# Single replacements in a nanobody against a ribonuclease P protein

The target was the ribonuclease P protein component from Candidatus Saccharibacteria.

Target sequence: MLAYKNRFHGHGSIRYVYANGRPVRGRLFTIKSTSNPRRHETRIAVVVSKKVAKGAVVRNRIRRRLYESFRERLDQLPANADIVCIVGSAEVATTSYEELTTALDQLLSEAGLYKSAKN

Starting nanobody, numbered sequentially along the chain: AVQLQASGGGFVQPGGSLRLSCAASGFTRPILESGWFRQAPGKEREFVSSIFSGSGRTNYADSVKGRFTISRDNSKNTVYLQMNSLRAEDTATYYCAKAVRARGRLSFDYWGQGTQVTVSS

The predicted pose of the binder on its target:
């Protein structure tokens, strides 16, 4: 599960990323991000609206799956990045973990958010 | 099975040019970064250049900046290294490497067999 320090703790910061982040769109979700040079920890929010999934249990399952995927990737993300993952399909709740993480990796790479691999 | 085939090496005079290619097949996870490394006899393998598949962002070792250019063609799963203004110290076996995310990290875990570049007058 993603640590408290890597989550947004107020709506003001999320709204800033919504307004100022460039979208990188995928079939399952969209990534928006901004950088904040005063930050030392990557922050992630997963946004799932009731229009995407009516049941709270399903929305929480989507959030849990995506937050775990982001947690596994923290070492490759910039420490000053504020990232909002906007879920566009309830399919995220049931898609295979391999398919989910492949989609996330592709979008994070397209957004230019990954640091160079270690050799 | 994962395969990386590096090609394009050869003999060239100082100041000459070569273009290396690395074709990839058999990967079941997306390749997130591709790299070129080189190893001269008696020396440790060293980083030359890398490129991200998604963004196209590049990195270069200081020793090759301005002379080497990495590029990719995602539709062919192929990465290229254009080597210009070659010098004797560029003589080495050149290896392509690919990074996928596995076991919670991104590292260059897949390596080709290499192609020889020899720069000699």
């Amino acid at each position: 599960m993603l640590a408290y320090k890597n989550r947004f703790h107020g709506h003001g910061s999320i709204r800033y990323v919504y307004a100022n982040g460039r979208p990188v769109r995928g079939r399952l979700f969209t990534i928006k991000s901004t950088s904040n040079p005063r930050r030392h920890e990557t922050r992630i929010a997963v946004v799932v609206s009731k229009k995407v999934a009516k049941g709270a249990v399903v929305r929480n399952r989507i959030r849990r799956r995506l937050y775990e995927s982001f947690r596994e990737r923290l070492d490759q993300l910039p420490a000053n990045a504020d990232i909002v993952c906007i879920v566009g399909s309830a399919e995220v709740a049931t898609t295979s973990y391999e398919e989910l993480t492949t989609a996330l990796d592709q979008l994070l790479s397209e957004a230019g958010l990954y640091k160079s691999a270690k050799n | 099975a994962v395969q990386l085939q590096a090609s394009g090496g050869g003999f060239v005079q100082p100041g000459g040019s070569l273009r290396l290619s690395c074709a990839a097949s058999g990967f079941t996870r997306p390749i997130l970064e591709s790299g070129w490394f080189r190893q001269a006899p008696g020396k440790e393998r060293e980083f030359v250049s890398s490129i991200f598949s998604g963004s196209g962002r590049t990195n270069y070792a200081d020793s090759v900046k301005g002379r080497f250019t990495i590029s990719r063609d995602n539709s062919k799963n192929t990465v290229y290294l254009q080597m210009n203004s070659l010098r004797a110290e560029d003589t080495a076996t050149y290896y392509c490497a690919k990074a996928v995310r596995a076991r919670g990290r991104l590292s260059f875990d897949y390596w080709g067999q290499g192609t020889q570049v020899t720069v000699s007058s």

All structures and effects on binding described here came from computational prediction, and none was measured.

1. The replacement Glu33Arg, in the binder's CDR1, was predicted to destabilize the complex severely. In the parent, here the starting design, Glu33 lay against target Ser116 and formed a hydrogen bond with the backbone of target Ala117. The mutant could not be placed reliably on the target. Arginine is longer, oppositely charged and unable to stand in as a hydrogen bond acceptor, any of which may have mattered. Glu33 was retained.

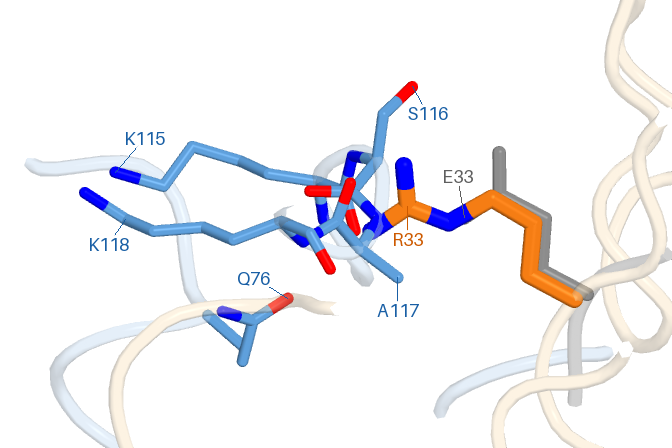
Glu33Arg laid onto the parent's pose, with the old side chain gray, the new one orange and target residues, including Ser116 and Ala117, blue. Here and below, any dashes link polar atoms that lie close in one sampled model; the text follows the consensus of the predictions, so the two can differ.

2. Gly104Tyr, in CDR3, was expected to leave the binder holding the target far less tightly than the parent did. Gly104 had only grazed target Glu72 and Asp75, and with tyrosine no dependable binding pose emerged. The loop may have needed the flexibility of glycine or lacked room for an aromatic ring. The parent was kept.

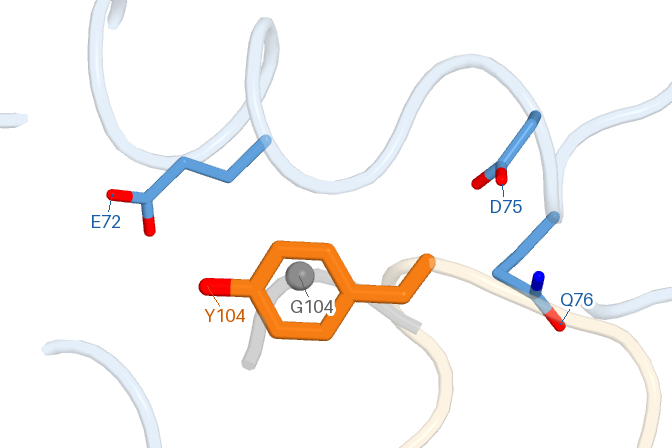
Gly104Tyr with target Glu72, Asp75 and Gln76.

3. With Ser53Pro, in CDR2, the binder ranked above the parent in predicted binding. Ser53 had brushed target Ser109, whereas proline made no persistent contact. The backbone hydrogen bond between binder Ser55 and target Ser109 also disappeared, as did the packing of binder Phe108 against target Asn119. The contacts therefore did not explain the gain, although proline may have stiffened the loop in a useful shape. This mutant became the parent.

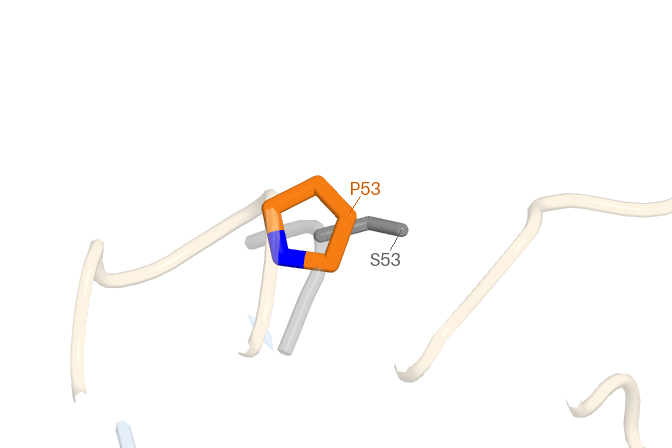
Ser53Pro, with no target residue near enough to be drawn.

4. According to the prediction, the CDR2 mutant Gly54Pro bound worse than the parent. Gly54 had lightly touched target Ser109 and Glu110. Proline packed against both and against target Gln106, and binder Ser55 gained a hydrogen bond to the Ser109 backbone. The added contacts presumably failed to repay the cost of restricting the backbone here, and the replacement was dropped.

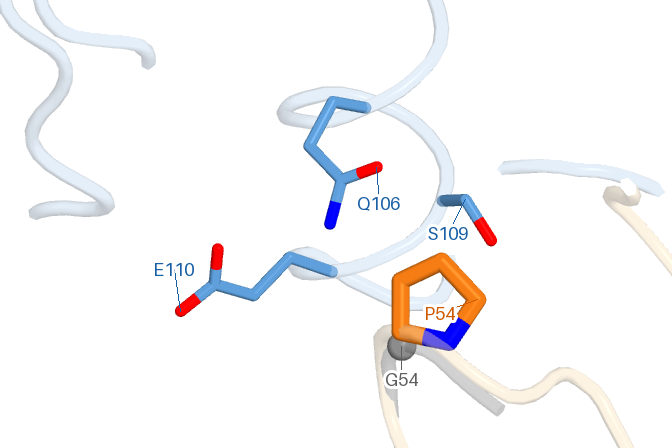
Gly54Pro with target Gln106, Ser109 and Glu110.

5. Ser107Gly, in CDR3, stabilized the modelled complex. Serine had made marginal contact with target Ala117 and Lys118, and glycine kept only the touch on Ala117. Elsewhere, binder Arg29 gained a hydrogen bond to target Thr102. The benefit seemed indirect, perhaps arising from a freer CDR3 backbone that let the binder settle. The new parent carried Ser53Pro and Ser107Gly.

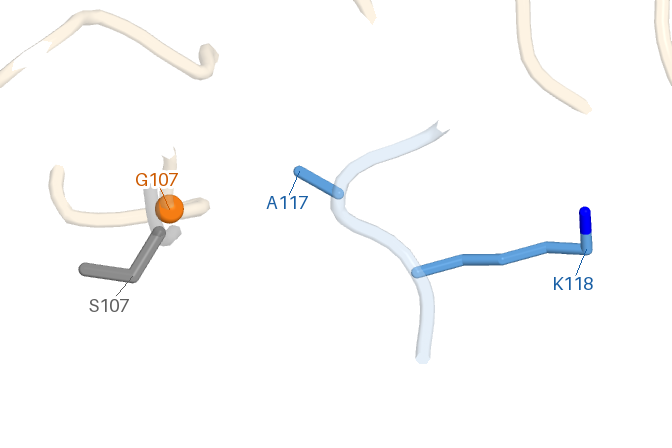
Ser107Gly with target Ala117 and Lys118.

6. Gly54Pro, made again in this new parent, was predicted to loosen binding greatly. Glycine had still skimmed target Ser109 and Glu110, but this time the proline mutant had no trustworthy pose. Its failure in both backgrounds suggested that the rigid ring suited position 53 but not its neighbor. Gly54 stayed.

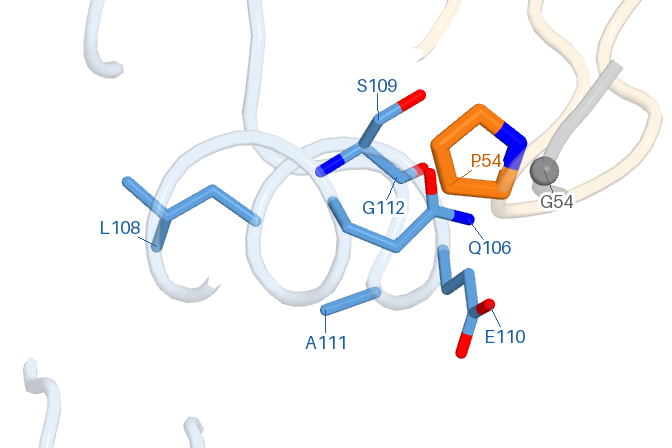
Gly54Pro laid onto the parent's pose, near target Gln106 and Leu108 through Gly112.

7. With Arg105Asn, in CDR3, the binder fell below the parent in computed binding. Neither side chain made a lasting contact with the target. The adjacent binder residue, Leu106, gained packing against target Asp75 and lost it against target Ala117, so a shift of the loop may have been responsible. The parent was unchanged.

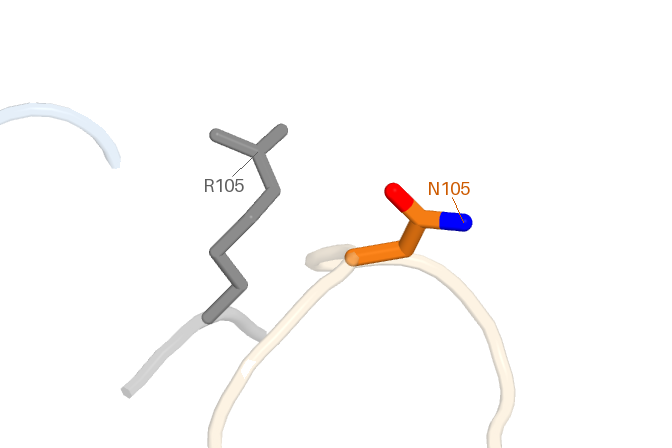
Arg105Asn with the parent laid onto the mutant's pose and no target residue within drawing range.

8. The prediction had the CDR1 mutant Glu33His binding far worse than the parent. Glu33 had rested on target Ser116 and formed hydrogen bonds with both that residue and the backbone of target Ala117. Histidine kept no consistent contact, and the binder adopted a different pose. Together with Glu33Arg, this suggested that the carboxylate anchored the binder to this target loop. Glutamate was again retained.

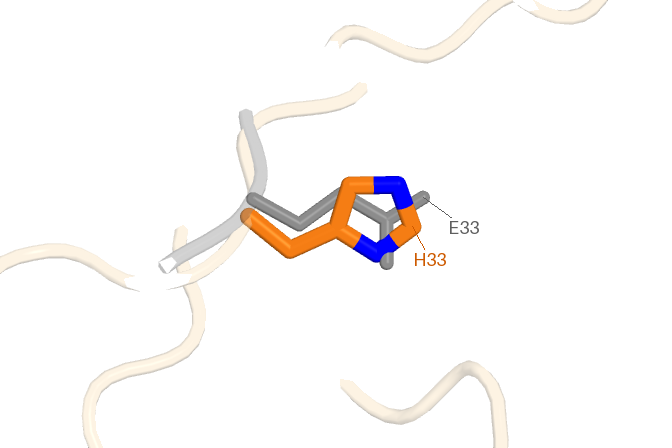
Glu33His with the parent laid onto the mutant's pose and no target residue close enough to show.

9. Gly54Val, in CDR2, was computed to destabilize the complex severely. Where glycine had just reached target Ser109 and Glu110, valine left the binder without a credible pose. A side chain branched at the β-carbon both takes up space and limits backbone angles, and either could have been costly so near the target helix. The mutant was discarded.

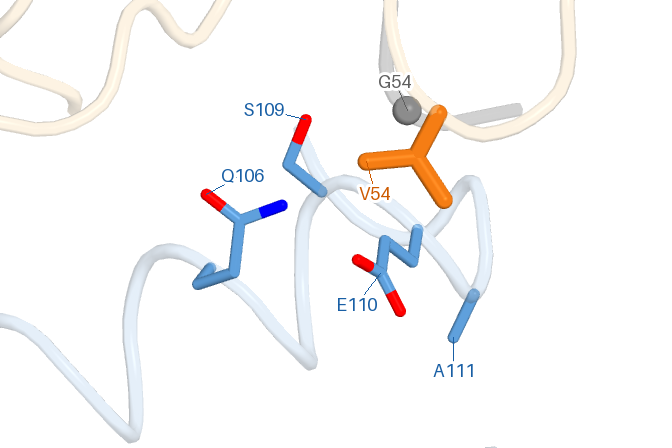
Gly54Val laid onto the parent's pose, near target Gln106, Ser109, Glu110 and Ala111.

10. Asn59Glu, in CDR2, was expected to leave binding about as tight as in the parent. Asn59 had made glancing contact with target Ser116 and Lys118, and glutamate formed a salt bridge with that lysine. Binder Arg101 gained a hydrogen bond to target Gln76. Meanwhile, binder Arg29 lost its hydrogen bond to target Thr102 and its salt bridge with target Asp105, though it also escaped the like charge of target Arg73. Gains and losses may have cancelled, and the parent was kept.

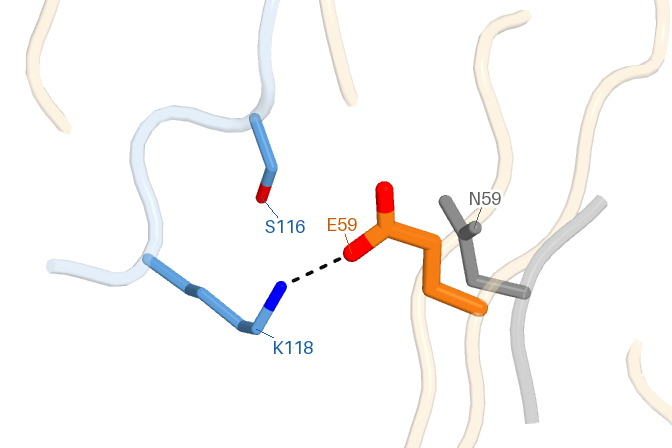
Asn59Glu with target Ser116 and Lys118.

11. With Ser55Ile, in CDR2, the binder ranked far below the parent in predicted binding. Serine had lightly touched target Ser109, Glu110 and Gly112. Isoleucine packed against Glu110, but binder Leu32 lost its packing with target Tyr114, and binder Phe52 with target Lys115. The bulkier side chain may have levered these residues away from the target loop. Ser55 was retained.

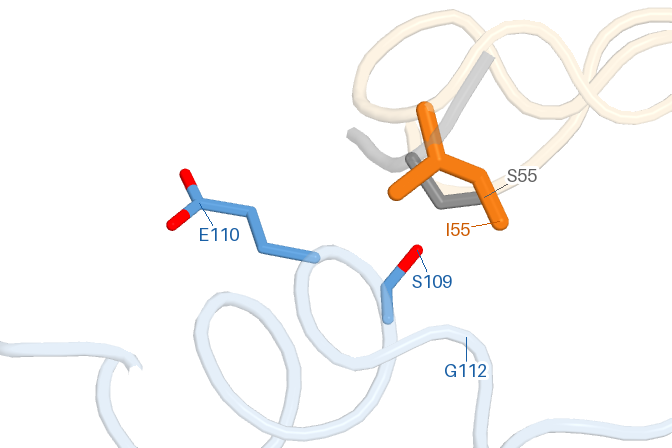
Ser55Ile with target Ser109, Glu110 and Gly112.

12. As modelled, the CDR3 mutant Arg101Thr bound far worse than the parent. Arg101 had donated a hydrogen bond to the backbone of target Glu72 and lain against target Arg73 and Asp105, despite sharing a positive charge with Arg73. Threonine held no stable contact, and binder Leu106 lost its packing against target Gln76. Threonine was probably too short to reach this surface, and it was not carried forward.

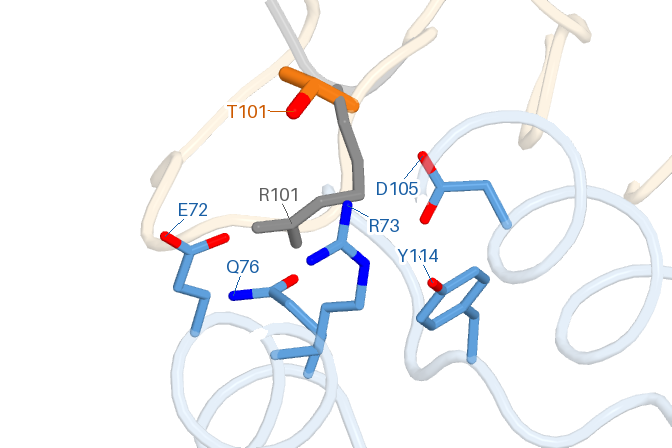
Arg101Thr with target Glu72, Arg73, Gln76, Asp105 and Tyr114.

13. Leu32Tyr, in CDR1, strongly destabilized the predicted complex. Leucine had packed against both Asp105 in a target helix and Tyr114 in the following loop. No reliable pose was found for the mutant, suggesting that this space could not accommodate a larger, rigid ring with a polar tip. Leucine was kept.

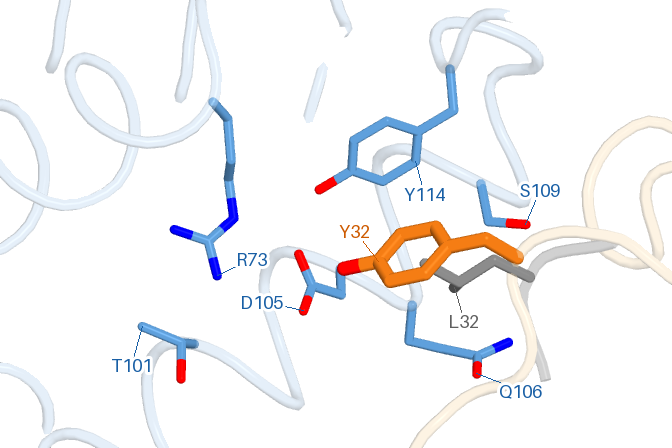
Leu32Tyr laid onto the parent's pose, among target residues including Asp105, Ser109 and Tyr114.

14. Arg101Met, in CDR3, was predicted to leave the binder holding the target more tightly than the parent did. Methionine gave up the hydrogen bond to target Glu72 and the contact with target Arg73, and nestled against target Gln76, Asp105 and Tyr114. Binder Asn59 gained packing against target Lys118, and the backbone of binder Leu106 gained a hydrogen bond to Gln76. Binder Arg29 lost its bonds to target Thr102 and Asp105, along with its closeness to Arg73. A long, flexible, uncharged side chain plausibly supplied the reach that threonine lacked without the repulsion that arginine suffered. This mutant became the parent.

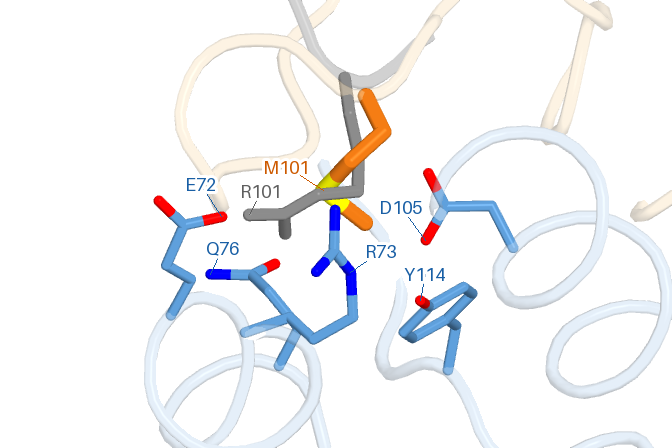
Arg101Met with target Glu72, Arg73, Gln76, Asp105 and Tyr114.

15. With Gly54Ser, in CDR2, the binder ranked far below the parent in computed binding. Glycine had only brushed target Glu110 in this parent, yet the mutant could not be positioned with confidence. Since even a small side chain fared badly, as proline and valine had, the position probably required a backbone conformation or close approach available only to glycine. Gly54 was retained.

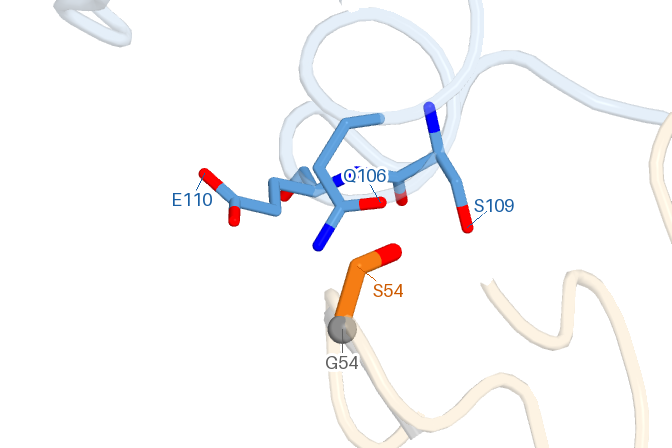
Gly54Ser laid onto the parent's pose, near target Gln106, Ser109 and Glu110.

16. According to the prediction, the CDR3 mutant Met101Ile bound far worse than the parent. Isoleucine preserved the packing against target Gln76 and Tyr114 but lost that against target Asp105, and binder Arg29 again approached the like charge of target Arg73. Hydrophobicity alone was apparently insufficient: isoleucine, like threonine, is β-branched and shorter than methionine or arginine. Met101 stayed.

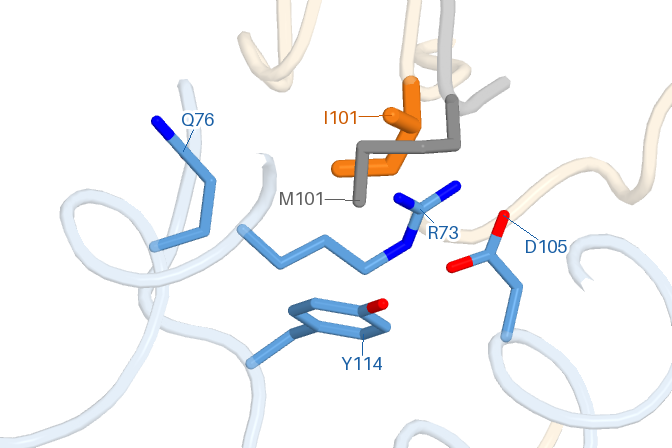
Met101Ile with target Arg73, Gln76, Asp105 and Tyr114.

17. Arg105Lys, in CDR3, left the predicted stability of the complex essentially unchanged. Both side chains merely grazed target Gln76. Given the loss with asparagine, a long or positively charged residue may have suited the loop, although no direct contact showed why. The parent was kept.

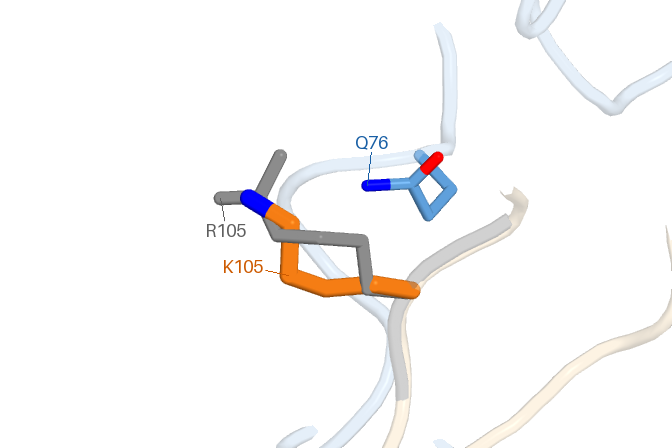
Arg105Lys with target Gln76.

The best design was mutant 14, which combined Ser53Pro, Ser107Gly and Arg101Met. It was predicted to bind far better than the starting nanobody, and its interface was modelled with confidence.

Final sequence: AVQLQASGGGFVQPGGSLRLSCAASGFTRPILESGWFRQAPGKEREFVSSIFPGSGRTNYADSVKGRFTISRDNSKNTVYLQMNSLRAEDTATYYCAKAVMARGRLGFDYWGQGTQVTVSS

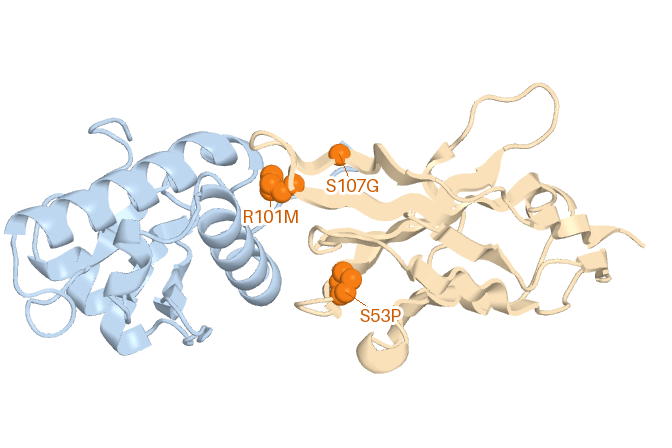
The final complex, with the target pale blue, the binder pale orange and the side chains that differ from the start shown as orange spheres.

The predictions favored a binder that engaged both the target's helices and the loop running from Gly112 to Lys118. Three binder positions stood out. Position 33 favored glutamate, which formed hydrogen bonds with target Ser116 and the Ala117 backbone. Position 32 favored aliphatic leucine over tyrosine against target Asp105 and Tyr114. Position 101 favored long, unbranched, neutral methionine, spanning target Gln76, Asp105 and Tyr114.

Several binder residues that were never replaced also carried the final interface. Pro30 lay against target Thr102 and Gln106, and Leu106 linked target Gln76 and Ala117. Phe47, Phe52 and Phe108 packed along the target loop, while Arg57 formed hydrogen bonds with its backbone at Gly112 and Tyr114.

Within the binder's loops, the predictions favored proline at 53, glycine at 54, 104 and 107, a small serine at 55, and arginine or lysine at 105. They disfavored removing the carboxylate at 33, adding bulk at 32, 54, 55 or 104, and placing a shorter, β-branched residue at 101. New contacts alone were a poor guide: a salt bridge at 59 brought no net predicted gain, whereas two of the three retained replacements made little or no contact with the target.